The target is an antibiotic biosynthesis monooxygenase from Sebaldella.

Target sequence: MVVVTAKMFFNQGKLKEAENILKELIEKTNQEDGCIEYKSYLSNSSSDEIVIIEKWESQAHLDAHMKTKHFTELLPKIGEMCSKKTEISVYSPLI

Starting minibinder sequence: SEEERRREREKRRRGLEFALQIYEFRLDYVRGHESGPEAEAAIAAYEAFIAEVRRELRELDAQ

The two are predicted to dock like this:
Amino acid sequence: MVVVTAKMFFNQGKLKEAENILKELIEKTNQEDGCIEYKSYLSNSSSDEIVIIEKWESQAHLDAHMKTKHFTELLPKIGEMCSKKTEISVYSPLI
Amino acid sequence: SEEERRREREKRRRGLEFALQIYEFRLDYVRGHESGPEAEAAIAAYEAFIAEVRRELRELDAQ
């Protein structure tokens, strides 16, 4: 199992506009083979910061995800509303 | 107008650059942590995707 955290930082006031794009990405991603979990969370420290927490059965499933039409088409549209680079971290289960 | 077109090009550039950094992160990660035929296939796919995004960025710069 692979766990990924992707922190996204939105331009002030743009997260509300991004919500429909994020919803589509999350819904389609949760239908993918090997997607255990794909959820977004709002930061309690900033109303313009979210984290997407992802759980994949394998690295290969994560790699297939990044080639999907919904990922390749929606990611740049989300990026248009972000203030800086996404912070990405990869984890293995500890326990 | 020219200002609107310039703004739309810059917006598109930011979107492409955002996607580019995510693909570059995955490419570097796979190269550093994985091996074998599946990893080699993933690397080739990410390299192709990065090349396509960079070509689109060059086309925006030429407008």
């Amino acid at each position: 199992m692979v766990v990924v955290t992707a922190k996204m930082f939105f331009n002030q006031g743009k997260l509300k506009e991004a919500e429909n794009i994020l919803k589509e990405l999350i819904e389609k991603t949760n239908q993918e083979d090997g997607c255990i979990e794909y959820k977004s969370y709002l930061s309690n420290s900033s109303s313009d910061e979210i984290v997407i927490i992802e759980k994949w059965e394998s690295q290969a499933h994560l790699d297939a995800h990044m080639k999907t039409k919904h990922f390749t088409e929606l990611l740049p549209k989300i990026g248009e509303m972000c203030s800086k680079k996404t912070e990405i971290s990869v984890y293995s289960p500890l326990i | 107008s020219e200002e609107e077109r310039r703004r739309e090009r810059e917006k598109r550039r930011r979107g492409l650059e955002f996607a580019l950094q995510i693909y570059e992160f995955r490419l570097d990660y796979v190269r550093g942590h994985e091996s074998g035929p599946e990893a080699e296939a993933a690397i080739a796919a990410y390299e192709a995707f990065i090349a396509e995004v960079r070509r689109e960025l060059r086309e925006l710069d030429a407008q």

All structures and binding outcomes here are computed predictions, and none has been measured.

Trial 1 makes Phe18Val/Ala19Val in the binder's first helix. The predicted effect on binding, judged against the starting design as baseline, is a reduction. Phe18 lies against target Met8, Leu75, Gly79, Cys82 and Thr86, whereas valine reaches only Gly79. Val19 keeps alanine's contact with target Leu75 and adds Pro76. Lost packing at position 18 is a plausible cause, although adjacent valines may also weaken the helix.

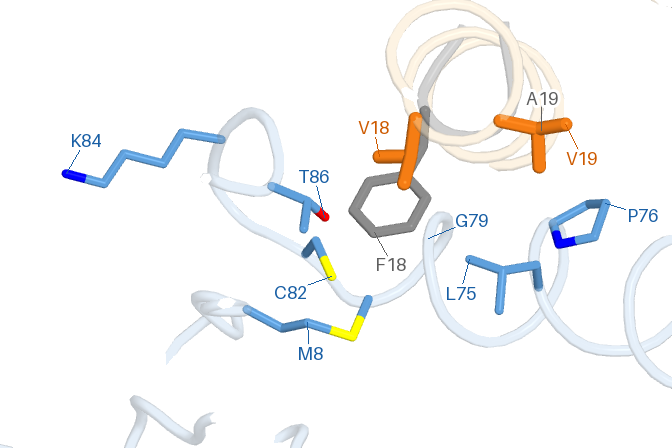
Phe18Val/Ala19Val, with old side chains in gray, new ones in orange, and target residues including Met8, Leu75, Pro76 and Gly79 in blue. The close-ups each come from a single predicted structure, whose polar contacts are dashed; the description keeps to bonds found in a majority of the models.

With Leu16Pro/Phe25Gln in trial 2, the binder is predicted to bind much less tightly, and its pose shifts. Phe25 covers Ile88 and Val90 on a target strand, while glutamine hydrogen bonds to their backbone and touches Ser89 and Val90. Leu16 only grazes target Pro76, so little contact is lost there, but proline lacks the backbone NH that a helix needs. A distorted helix and a polar group on a hydrophobic patch could both contribute.

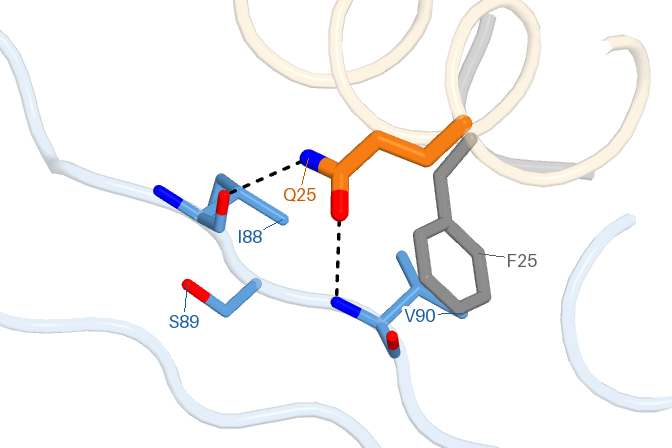
Phe25Gln beside target Ile88, Ser89 and Val90, with the old binder laid onto the new pose.

For Arg12Gln/Tyr29Gly in trial 3, the computed change in binding is a decrease. Position 12 is at the fringe of the interface with either residue. Glycine removes the contact of Tyr29 with target Val90, and binder Arg26 loses its hydrogen bond to target Gln59 and its packing against Leu62. Glycine is flexible, so it may loosen the stretch of helix that positions Arg26.

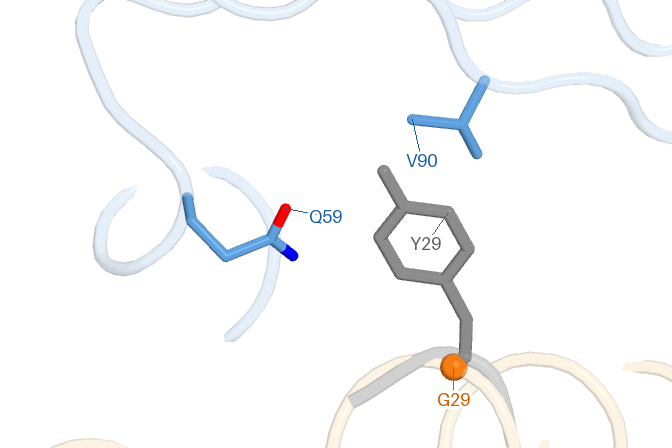
Tyr29Gly near target Gln59 and Val90.

Carrying Ile22Leu/Phe25Met in trial 4, the binder is greatly impaired in predicted binding. In the baseline, Ile22 sits among target Leu75, Thr86 and Ile88, with Phe25 a helical turn away. Both replacements are hydrophobic, but leucine moves the branch point and methionine exchanges a rigid ring for a flexible chain. Shape may therefore matter, although the variant cannot be placed reliably on the target and offers no contacts to inspect.

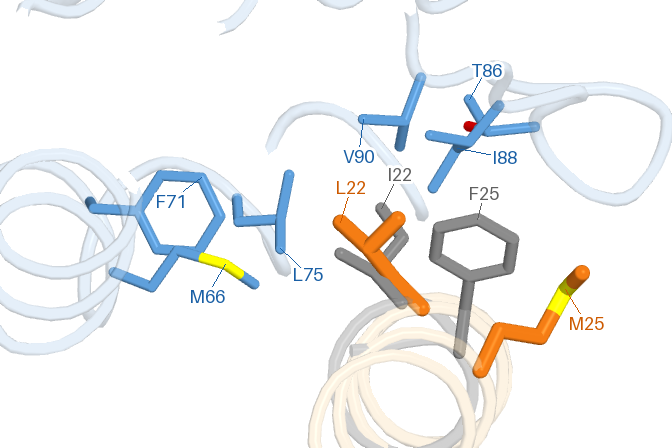
Ile22Leu/Phe25Met laid onto the earlier design's pose, near target Leu75, Thr86, Ile88 and Val90.

In trial 5, the effect of Arg12Asn/Phe49Gln on modelled binding is roughly neutral, and the starting design remains the baseline. Phe49, on the binder's second helix, rests on target Thr72, which glutamine only brushes. Asn12, like arginine, makes scant contact with target Glu80. Neither original side chain seems essential.

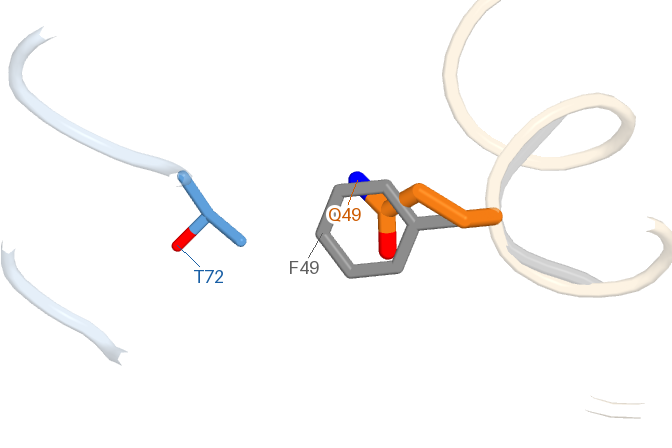
Phe49Gln beside target Thr72.

With Phe25Met/Ala42Val in trial 6, the binder is expected to bind far less tightly. The mutations replace the ring over target Ile88 and Val90 and enlarge the residue next to target Asp63. No trustworthy pose emerges to explain the loss. Phe25Met is shared with trial 4, which makes it a suspect, but neither trial tests it alone.

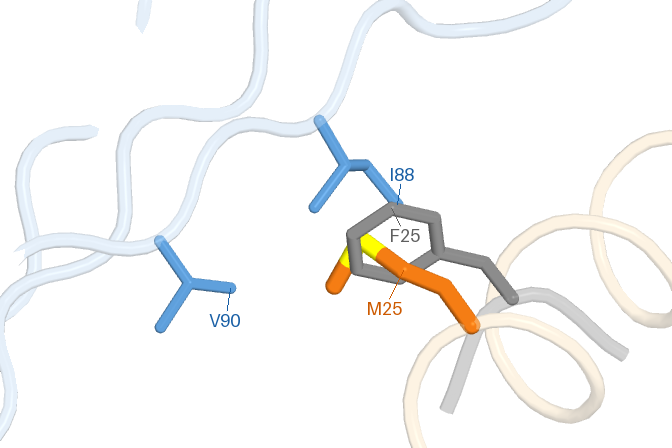
Phe25Met with target Ile88 and Val90.

For Lys11Arg/Gln21Leu in trial 7, the predicted change in binding is a large decrease. In the baseline, Lys11 lies against target Glu80 and Gln21 against target Lys85. Arginine keeps the positive charge in a bulkier group, while leucine removes a polar amide beside a charged residue. Either could be unfavorable, but the variant's placement is too uncertain to say.

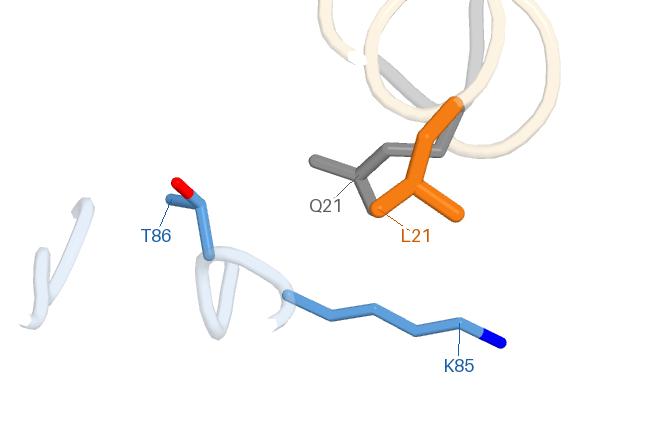
Gln21Leu with target Lys85 and Thr86.

Carrying Gln21His/Ala45Gly in trial 8, the binder is improved in predicted binding, and both mutations enter the baseline. His21 keeps the contact with target Lys85 and adds a hydrogen bond to the backbone of Thr86. Binder Ala19 also gains contact with target Pro76, while Gly45 gives up only a faint touch on target Lys67. The new hydrogen bond may help, although the two mutations cannot be credited separately.

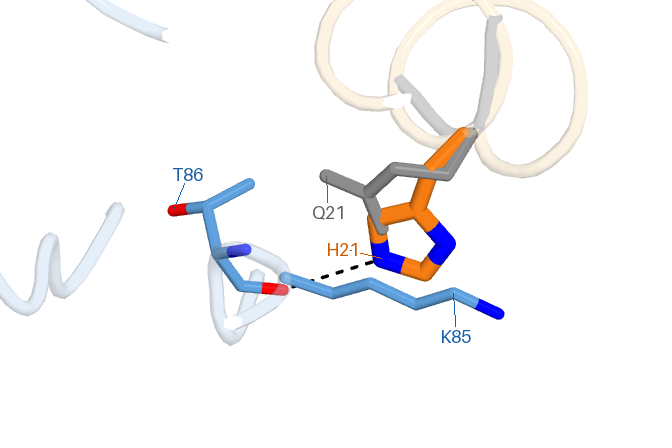
Gln21His beside target Lys85 and Thr86.

In trial 9, the effect of Ala19Leu/Phe49Leu on computed binding, judged against this new baseline, is an improvement, and both are carried forward. Leu19 trades target Leu75 for Phe71 while keeping Pro76, and position 49 moves from target Thr72 to Lys67. Binder Ile22 now also reaches target Met66 and Phe71, though binder Ala42 eases away from target Asp63. Fuller hydrophobic packing around target Phe71 is a reasonable explanation.

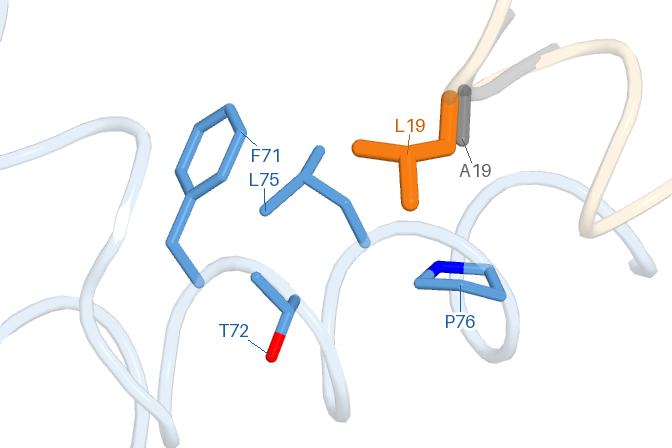
Ala19Leu among target Phe71, Thr72, Leu75 and Pro76.

With Arg26Pro/Leu49Tyr in trial 10, the binder is predicted to hold the target much more weakly. Arg26 forms a salt bridge with target Asp63, hydrogen bonds to Gln59 and lies along Leu62 and Met66. Proline retains only Met66, and binder Ile22 loses target Met66 and Thr86. Tyr49 still meets target Lys67, so the likelier cause is proline, which both removes polar interactions and tends to bend a helix.

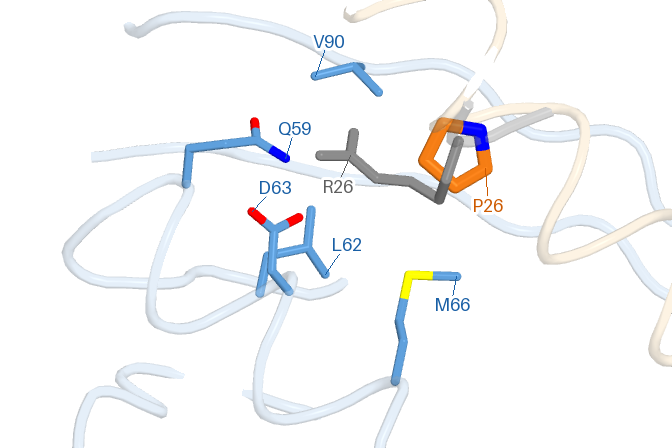
Arg26Pro with target Gln59, Leu62, Asp63 and Met66.

For Phe18Glu/Glu34Gln in trial 11, the computed change in binding is essentially none, so the baseline stays. Glu18 loses the ring's contacts with target Met8, Cys82 and Lys85, but still touches Leu75 and Gly79 and hydrogen bonds to the side chain and backbone of Thr86. In the binder's loop, Gln34 gains a hydrogen bond to target Gln59. These polar interactions may offset the lost packing, an option that the valine side chain in trial 1 lacks.

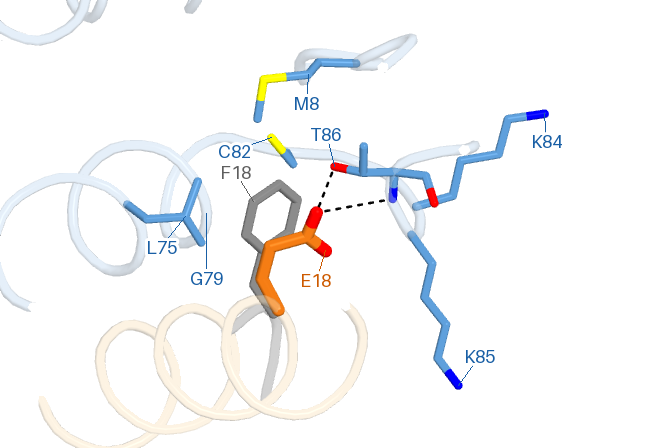
Phe18Glu among target Met8, Leu75, Gly79, Cys82 and Thr86.

Carrying Leu19Tyr/Ile22Asn in trial 12, the binder is severely impaired in modelled binding. Ile22 is surrounded by target Met66, Phe71, Leu75, Thr86 and Ile88, and asparagine keeps only Phe71. Tyr19 extends its reach to target Thr72 and Leu75, yet this does not rescue the design. A polar amide probably suits the largely hydrophobic site around position 22 poorly, though tyrosine's bulk may also interfere.

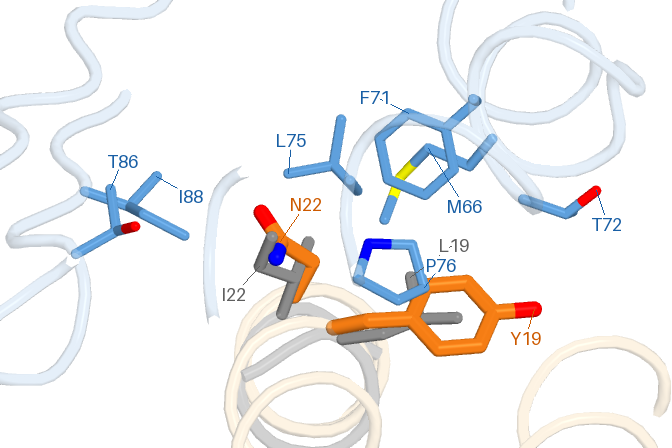
Leu19Tyr/Ile22Asn with target Met66, Phe71, Leu75, Pro76 and Ile88.

In trial 13, the effect of His21Tyr/Phe25Val on predicted binding is about neutral, and neither mutation is kept. Tyr21 stays against target Lys85 without the hydrogen bond to Thr86, and Val25 holds target Ile88 but not Val90. Binder Ile22 and Leu49 also lose target Met66 and Lys67, respectively. The contacts do not explain why this costs so little. They do caution against treating the His21 hydrogen bond or the Phe25 ring as indispensable.

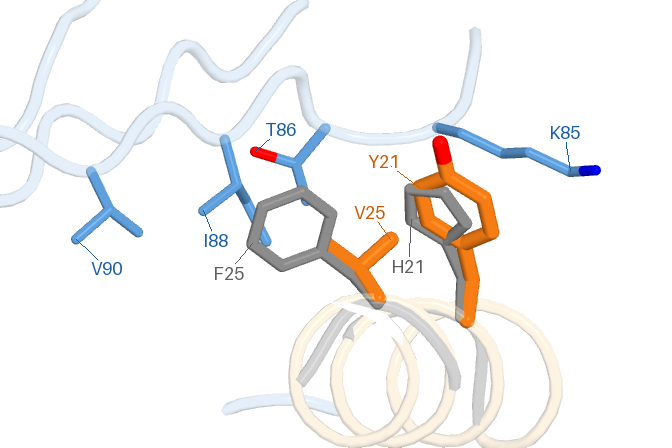
His21Tyr/Phe25Val along target Lys85, Thr86, Ile88 and Val90.

With Lys11Ala/Gly15Asn in trial 14, the binder is expected to bind much less tightly. Alanine gives up most of the contact with target Glu80. Gly15 skims target Pro76, Gly79 and Glu80, and asparagine puts a side chain against Pro76. Binder Phe18, His21 and Ile22 lose packing on target Cys82, Thr86 and Leu75, respectively. Added bulk at position 15 may push the helix out of place, although losing Lys11 could matter too.

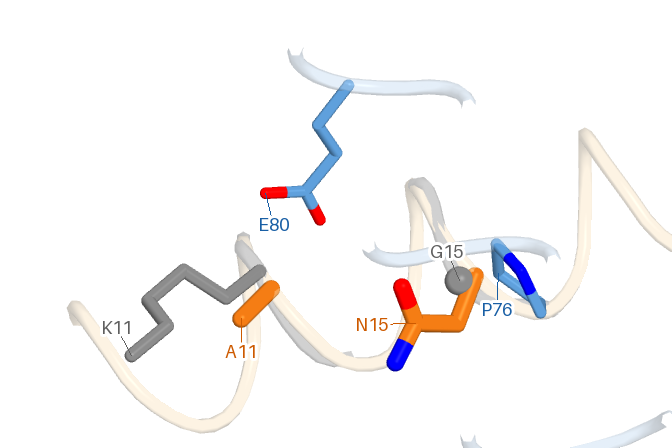
Lys11Ala/Gly15Asn near target Pro76 and Glu80, with the old binder laid onto the new pose.

For Phe25Tyr/Ala42Arg in trial 15, the predicted change in binding is negligible, and the baseline stands. Tyr25 preserves the packing on target Ile88 and Val90 and adds a hydrogen bond to the Ile88 backbone. Arg42 forms a salt bridge with target Asp63, while binder Arg26 loses target Leu62. New polar pairs must pay for the water they displace, which may be why they bring no net gain.

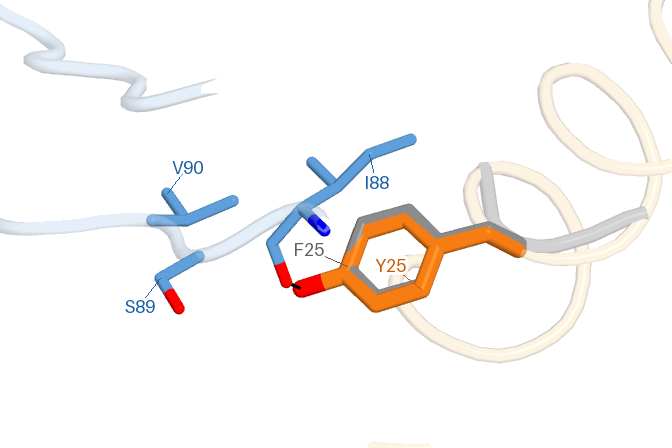
Phe25Tyr beside target Ile88, Ser89 and Val90.

Carrying Tyr29Asp/Glu34Asp in trial 16, the binder is about unchanged in computed binding, and the pair is not retained. Asp29 hardly reaches target Val90, and position 34 remains marginal to target Gln59. The packing of Tyr29 thus seems dispensable, suggesting that the loss in trial 3 owes more to glycine's flexibility, or to its partner mutation, than to the missing ring.

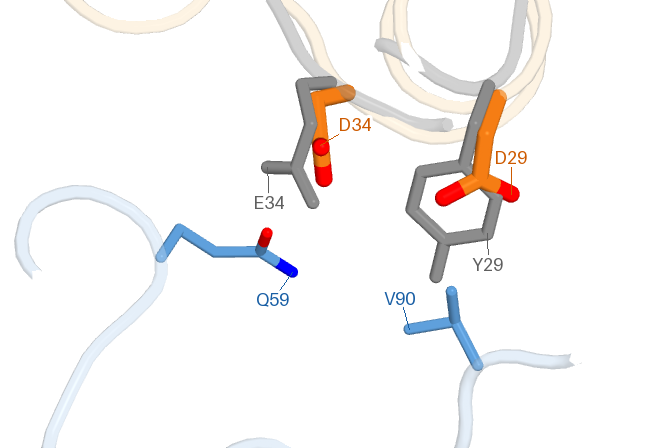
Tyr29Asp/Glu34Asp near target Gln59 and Val90.

In trial 17, the effect of Leu16Phe/Leu19Ile on modelled binding is close to neutral, leaving the baseline as it is. Phe16, like leucine, only brushes target Pro76. Ile19 keeps target Phe71 and Pro76 and adds Thr72 and Leu75. Either aliphatic residue appears to serve at position 19, so touching more of the target need not strengthen predicted binding.

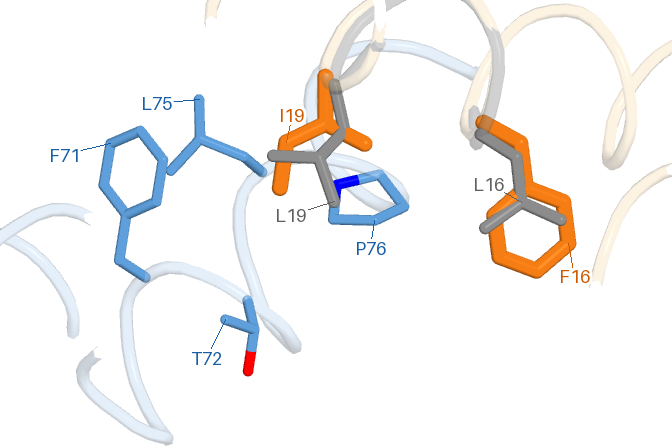
Leu16Phe/Leu19Ile with target Phe71, Thr72, Leu75 and Pro76.

The best design overall is the one from trial 9, which carries Ala19Leu/Gln21His/Ala45Gly/Phe49Leu. It is predicted to bind better than the starting design, and its interface is modelled with confidence.

Final sequence: SEEERRREREKRRRGLEFLLHIYEFRLDYVRGHESGPEAEAAIAGYEALIAEVRRELRELDAQ

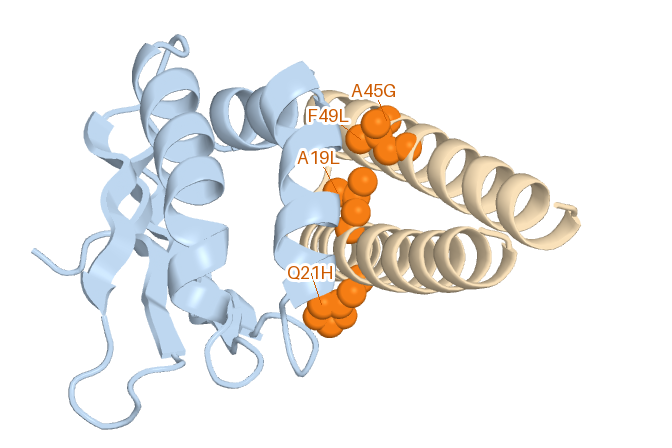
The whole final complex, with the target in pale blue, the binder in pale orange and the side chains that differ from the start as orange spheres.

Against this target, the predictions favor an unbroken first helix with a hydrophobic center and polar interactions on its flanks. Binder Ile22 fills the center, among target Met66, Phe71, Leu75 and Ile88, supported by leucine or isoleucine at position 19. Position 18 suits phenylalanine for broad packing, although a hydrogen-bonding glutamate is tolerated alongside Glu34Gln. Position 25 suits phenylalanine or tyrosine over target Ile88 and Val90, with valine also tolerated alongside His21Tyr.

On one flank, the favored design has histidine at binder position 21 beside target Lys85 and Thr86, with Lys11 and a small Gly15 near target Glu80. On the other, binder Arg26 engages target Asp63 and Gln59, and binder Leu49 rests on target Lys67. Binder Tyr23 and Tyr46 hydrogen bond to the target's Met66 backbone and to its Asp63, respectively, though no trial tests them. Binder positions 12, 16, 29, 34 and 42 each accept some substitution.

The predictions disfavor designs with proline in the first helix, glycine at binder position 29, valines at both 18 and 19, leucine or asparagine at 22, or methionine or glutamine at 25, as well as the pairs Lys11Arg/Gln21Leu and Lys11Ala/Gly15Asn. Because every mutation is tested with a partner, each preference at a single position remains an inference.